Student: What surface does this minibinder cover on its target, bacterial ketosteroid isomerase? Here are the sequences.

Target: MTNLEKSTTLLKQAYAAFNARDMEGALSTMHADVEWPNGMEGGTVHGHEGVREYWTRQWGMINPHVGPVSFELDSSGSVVVGVHQVVRDLSGKILLDRMVQHVYSVKEGLIQSMTIRD

Starting binder: NEEEGAELDEEQKKRRGKRVRALMDKIARKAKENGVANADRLLRLYVRAQRFEQIILRGRSTKEKELAKEVDQ

Predicted complex (target, then binder):
Amino acid sequence: MTNLEKSTTLLKQAYAAFNARDMEGALSTMHADVEWPNGMEGGTVHGHEGVREYWTRQWGMINPHVGPVSFELDSSGSVVVGVHQVVRDLSGKILLDRMVQHVYSVKEGLIQSMTIRD
Amino acid sequence: NEEEGAELDEEQKKRRGKRVRALMDKIARKAKENGVANADRLLRLYVRAQRFEQIILRGRSTKEKELAKEVDQ
Repeated sequence: MTNLEKSTTLLKQAYAAFNARDMEGALSTMHADVEWPNGMEGGTVHGHEGVREYWTRQWGMINPHVGPVSFELDSSGSVVVGVHQVVRDLSGKILLDRMVQHVYSVKEGLIQSMTIRD
Repeated sequence: NEEEGAELDEEQKKRRGKRVRALMDKIARKAKENGVANADRLLRLYVRAQRFEQIILRGRSTKEKELAKEVDQ
């Protein structure tokens, strides 16, 4: 299995866990010192506890869904994921429906960092 | 802290709460209309409006008029 194929399997697992609100399943795809963007408030969060606190707060405010549709390596070895992002409010009304890119650093079979690219 | 201001009476809570709810609806309409270019910004403004609503429900004032100006930018 190629490195891209292994990373694709890992990332699909992460997105499925997030969409299912499976916190520990999603965190299990990440390094203990992961760097993750805070898309709601700006900046980054650090580590499993930072991500857990951020996602717990996020899911109390909005209802996001992130559907990966493509996976590619860029020239730096990062994994670029095309993502269909739908964010609803807690009553189900759509706030956001767009395509974005998520750019991952995957090291030793786990997510090290992610950034959001338009 | 800087988001929580003076104490509100019941009429102020109702009036300001309605203002913030209207702002949330406006942000949602703009997000539907404007596509990718404003998506992250509008989502952040929506989350701030939700926080303001919670503060108002607790009987404290917010700077919702300043938030409304940011939504219109």

Tutor: The site spans strand residues V87 and L95 to R98, helix residues R57, G60 and M61, and loop residues including M40, E41, I62 and D89. The structures and binding outcomes we discuss are all computed predictions, with nothing measured. Each design modifies the best one so far, the incumbent.

Student: What does D40W do in the binder's second helix?

Tutor: It is predicted to diminish binding. Neither this design nor the start can be placed reliably on the target, so contacts offer no explanation.

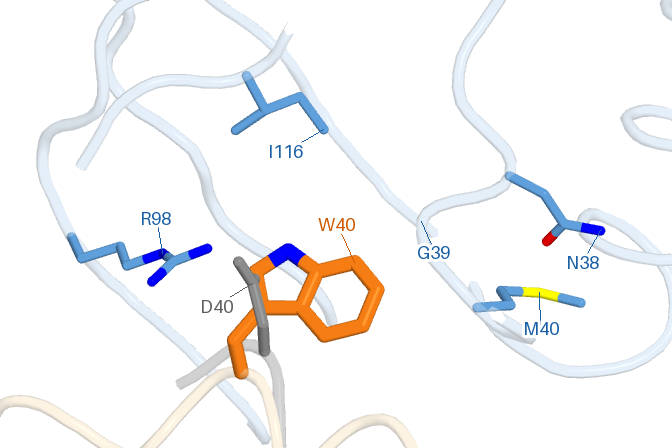
D40W near target M40 and R98, with the old side chain gray, the new one orange and target residues blue. Dashes in these pictures mark polar contacts in a single prediction; the description keeps to bonds found in a majority of the models.

Student: What about A31Q in the first helix with Y46F in the second?

Tutor: The pair is predicted to be harmful, so the start remains the incumbent. The binder's placement is still uncertain, and neither substitution can be blamed individually.

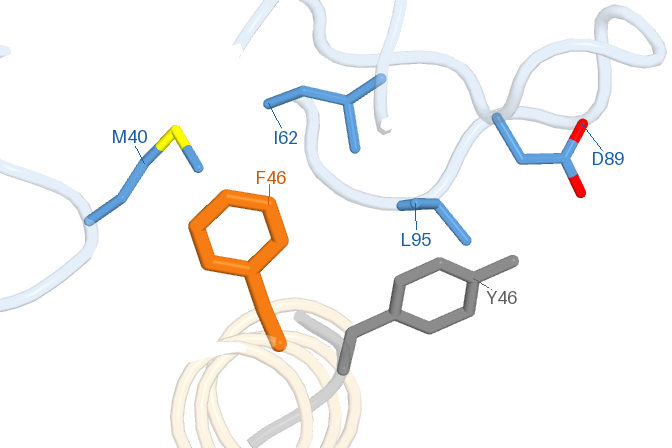
Y46F beside target I62, D89 and L95.

Student: And V36N, in the loop between those helices?

Tutor: This is predicted to boost binding, and it gives us a new incumbent. Where the valine version has no dependable placement, the binder now settles with N36 against target R98. A polar amide plausibly suits that charged neighbor better than valine does, though no hydrogen bond is evident.

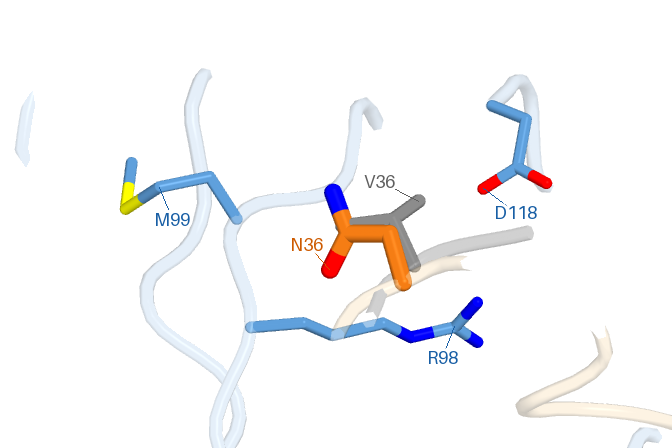
V36N with target R98, M99 and D118.

Student: With N36 in place, how does Y46V fare?

Tutor: It is predicted to diminish binding sharply. The incumbent's Y46 rests against target D89 and L95, whereas with valine the binder has no clear position. A short, branched side chain probably cannot span the space the ring fills.

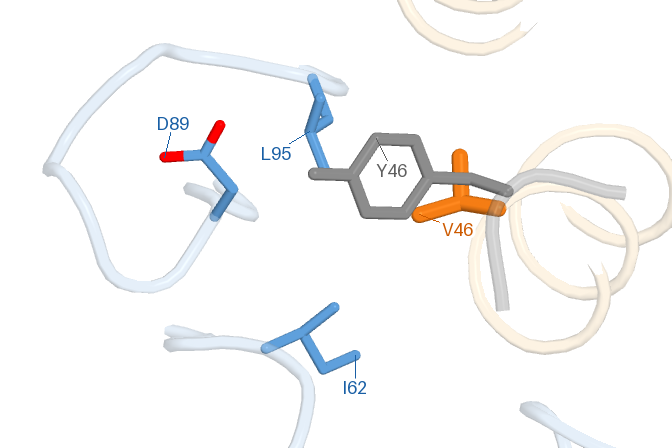
Y46V among target I62, D89 and L95.

Student: What happens with Q50V, a turn further along the second helix?

Tutor: That substitution is predicted to be helpful and is carried forward. Q50 touches target M61 and hydrogen-bonds to its backbone. Valine gives up the bond but keeps the packing, while binder Y46 gains contact with target I62. A nonpolar partner for methionine seems worth the trade, even though binder R51 now approaches the target's similarly charged R57.

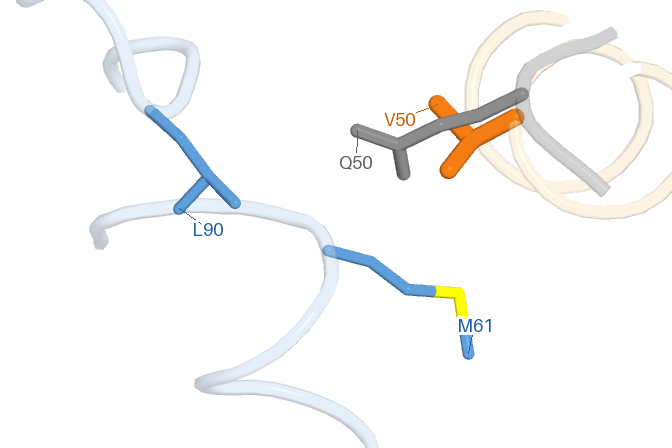
Q50V near target M61 and L90.

Student: How about A39W, early in that helix?

Tutor: Tryptophan here is predicted to be harmful. Like alanine, it lies against target L96 and R98, and binder V47 gains contact with target M61. However, the salt bridge from binder D40 to R98 disappears, suggesting that the bulky ring disturbs that pairing.

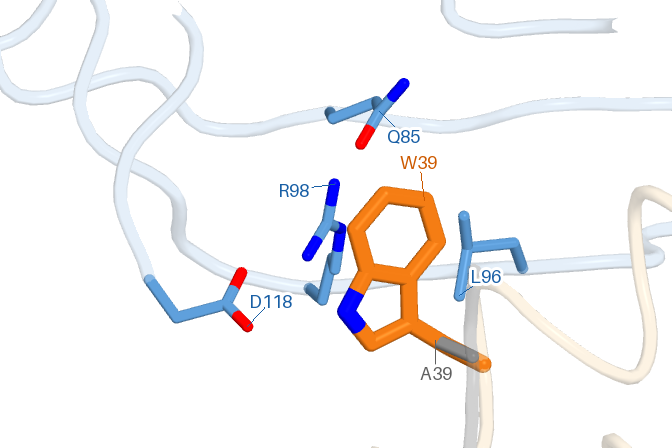
A39W beside target L96, R98 and D118.

Student: Does Q54A change anything?

Tutor: It is predicted to be harmless, with no clear gain, so the incumbent stays. Q54, in the second helix, only grazes target G60 and M61, and alanine makes no lasting contact. Binder A31 picks up target L95 elsewhere. The glutamine appears to contribute little.

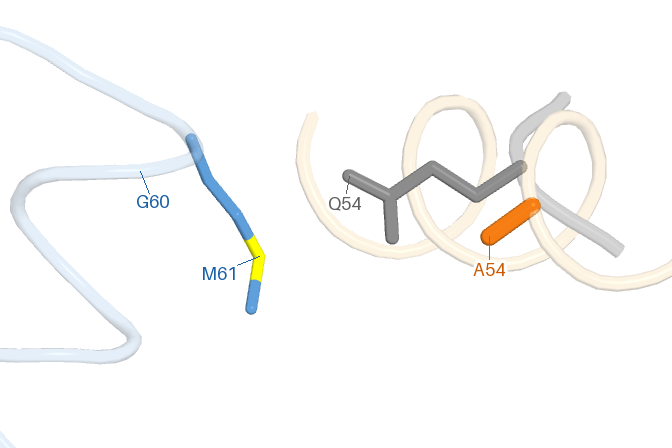
Q54A near target G60 and M61.

Student: And R44A together with Y46F, both in the second helix?

Tutor: Predicted binding is about the same, and neither is kept. Alanine loses R44's faint contact with target G39, M40 and G42. Phenylalanine retains tyrosine's packing against target I62 and L95 and also meets D89, which suggests that the ring matters more than its hydroxyl.

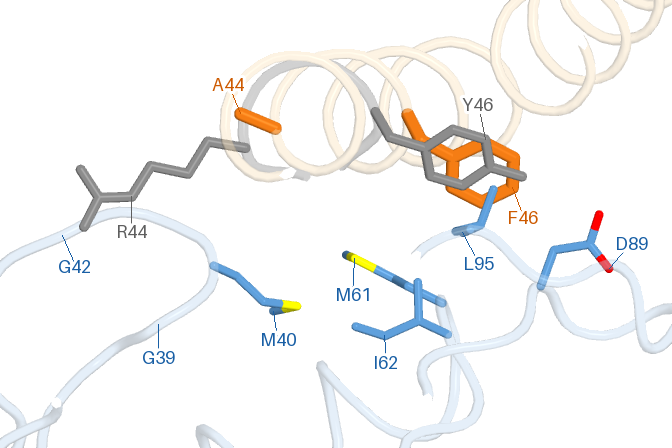
R44A and Y46F with target M40, I62, D89 and L95.

Student: What does A39Y do?

Tutor: It is predicted to diminish binding. Tyrosine keeps alanine's contacts with target L96 and R98 and adds a hydrogen bond to R98, so the contacts alone do not explain the loss. Taken with the tryptophan result, it hints at limited room here.

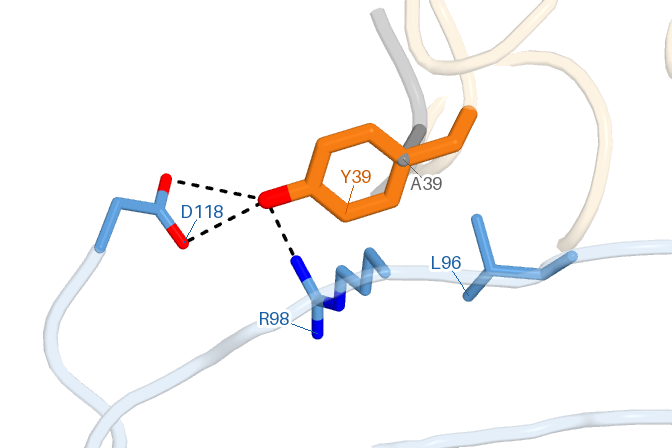
A39Y beside target L96, R98 and D118.

Student: Suppose A28F in the first helix accompanies L43Y in the second?

Tutor: Together they are predicted to be very harmful. In the incumbent, A28 skims target K93 and L95, and L43 sits against target I62. With both enlarged, no reliable complex emerges. Crowding or a buried hydroxyl could be responsible, but the effects cannot be separated.

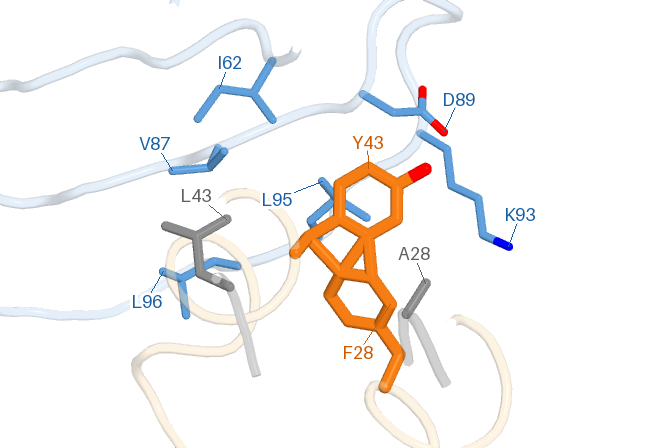
A28F and L43Y laid onto the incumbent's pose, with target I62, V87, K93 and L95.

Student: What about R44T with Q54S?

Tutor: This design is predicted to diminish binding greatly, and its placement becomes uncertain. The old side chains only brush the target, around M40 and M61 respectively, and alanine is tolerated at each position, so lost contacts explain little. Threonine and serine favor helices less than alanine does and might destabilize the second helix.

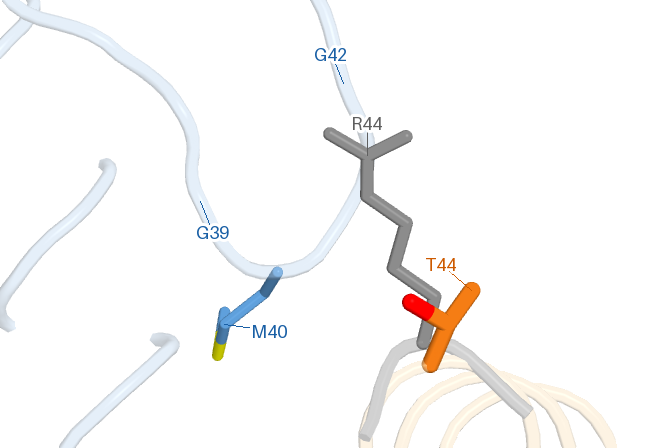
R44T near target G39, M40 and G42.

Student: How does L43F do alone?

Tutor: It is predicted to be harmless but no better, so leucine stays. Phenylalanine reaches beyond target I62 to M40, V87 and L96. Elsewhere, binder A31 gains target L95 and binder R51 leaves target R57, but binder A39 loses target L96. Broader contact need not mean stronger predicted binding.

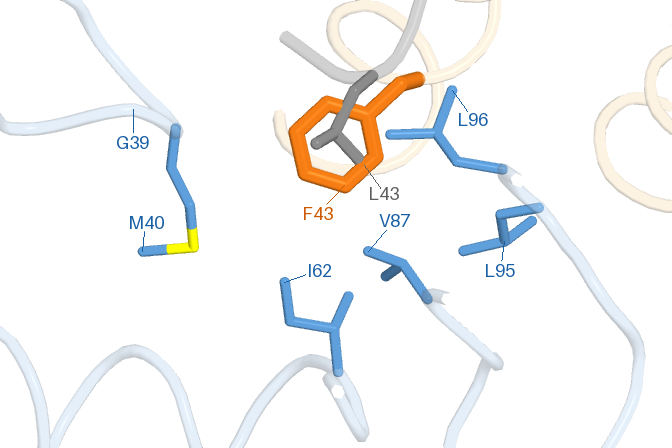
L43F among target M40, I62, V87 and L96.

Student: And Y46L?

Tutor: Leucine is predicted to be harmful here. It keeps tyrosine's contact with target L95 but loses I62, and the binder shifts. Binder R21 now pairs with target D89 and binder V50 reaches I62, while binder A39 and D40 lose their links to target L96 and R98. Hydrophobicity alone seems unable to replace the ring's shape.

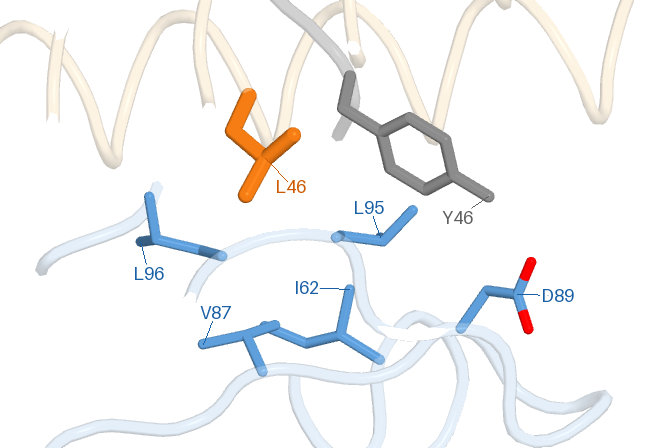
Y46L with target I62, D89, L95 and L96.

Student: What comes of combining A31W and Y46W?

Tutor: They are predicted to diminish binding severely. Binder A31's light touch on target L95 and binder Y46's packing against I62 and L95 give way to an unresolved placement. Either tryptophan, or both, may be too large.

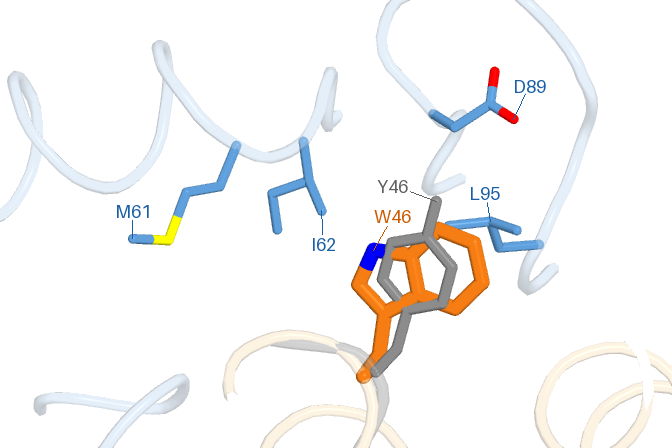
Y46W beside target M61, I62, D89 and L95.

Student: And D40F with R44K?

Tutor: That pair is predicted to be very harmful, leaving no trustworthy arrangement on the target. D40 forms a salt bridge with target R98, despite lying near the target's acidic D118, and phenylalanine cannot replace it. Since lysine preserves the charge of the lightly engaged R44, the lost bridge is the likelier cause, though this design does not isolate it.

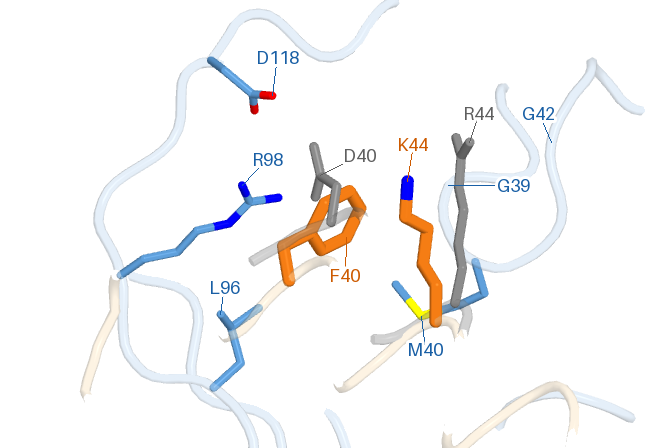
D40F and R44K with target M40, R98 and D118.

Student: What about D25E and A31F, both in the first helix?

Tutor: They are predicted to boost binding greatly, and both enter the incumbent. A31 scarcely reaches target L95, whereas F31 presses against L95 and L96. Binder V47 also gains target M61. D25 only brushes target K93, and E25 has no stable contact. The ring covering the leucines is the likelier source of the gain, but neither substitution appears alone.

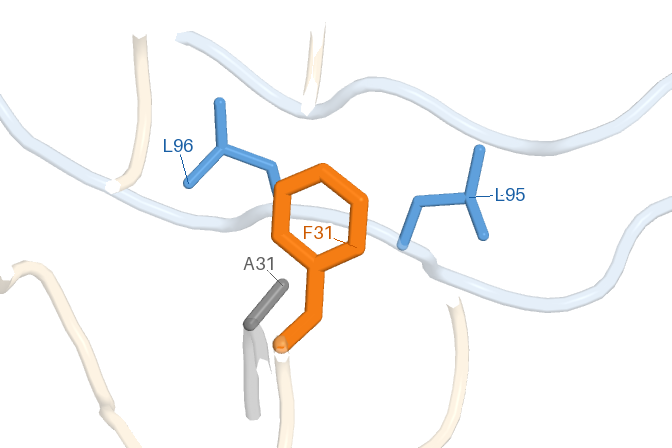
A31F beside target L95 and L96.

Student: On that incumbent, what does L43E do?

Tutor: It is predicted to be severely harmful. Leucine lies against target I62, and with glutamate the binder can no longer be positioned reliably. Burying a charge on this nonpolar patch probably costs too much lost hydration.

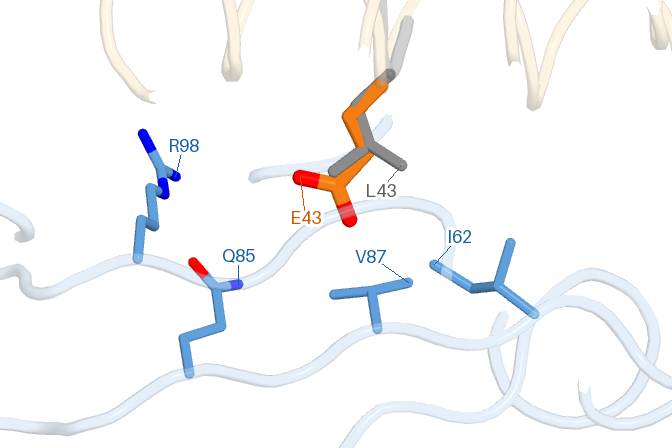
L43E among target I62, Q85, V87 and R98.

Student: Which design comes out best overall?

Tutor: The one carrying D25E, A31F, V36N and Q50V. It has a confidently modelled interface and is predicted to bind far better than the start.

Its sequence is: NEEEGAELDEEQKKRRGKRVRALMEKIARKFKENGNANADRLLRLYVRAVRFEQIILRGRSTKEKELAKEVDQ

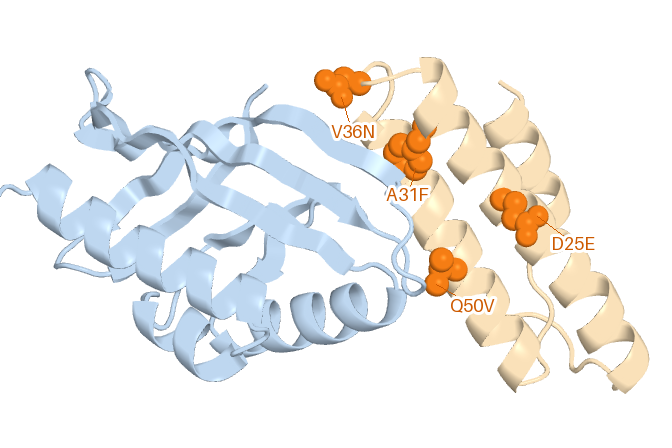
The whole final complex, with the target pale blue, the binder pale orange and side chains that differ from the start as orange spheres.

Student: So what does this target want from a binder?

Tutor: The predictions favor a nonpolar center with closely fitted side chains. Binder F31 covers target L95 and L96, binder L43 and Y46 meet target I62, and binder V47 and V50 lie against target M61. Position 43 accepts leucine or phenylalanine, position 46 appears to need a ring the size of tyrosine or phenylalanine, and position 50 prefers valine to glutamine.

Around that center, they favor polar partners for the target's charges. Binder N36 and D40 engage target R98, with a small alanine at 39 beside them, and binder R51 forms a salt bridge with target E41.

They disfavor large rings at 39, glutamate at 43, and valine or leucine at 46. Less certainly, because the evidence comes from paired substitutions or uncertain placements, they also argue against aromatic replacements for D40, tryptophans at both 31 and 46, A28F with L43Y, and poor helix formers at 44 and 54.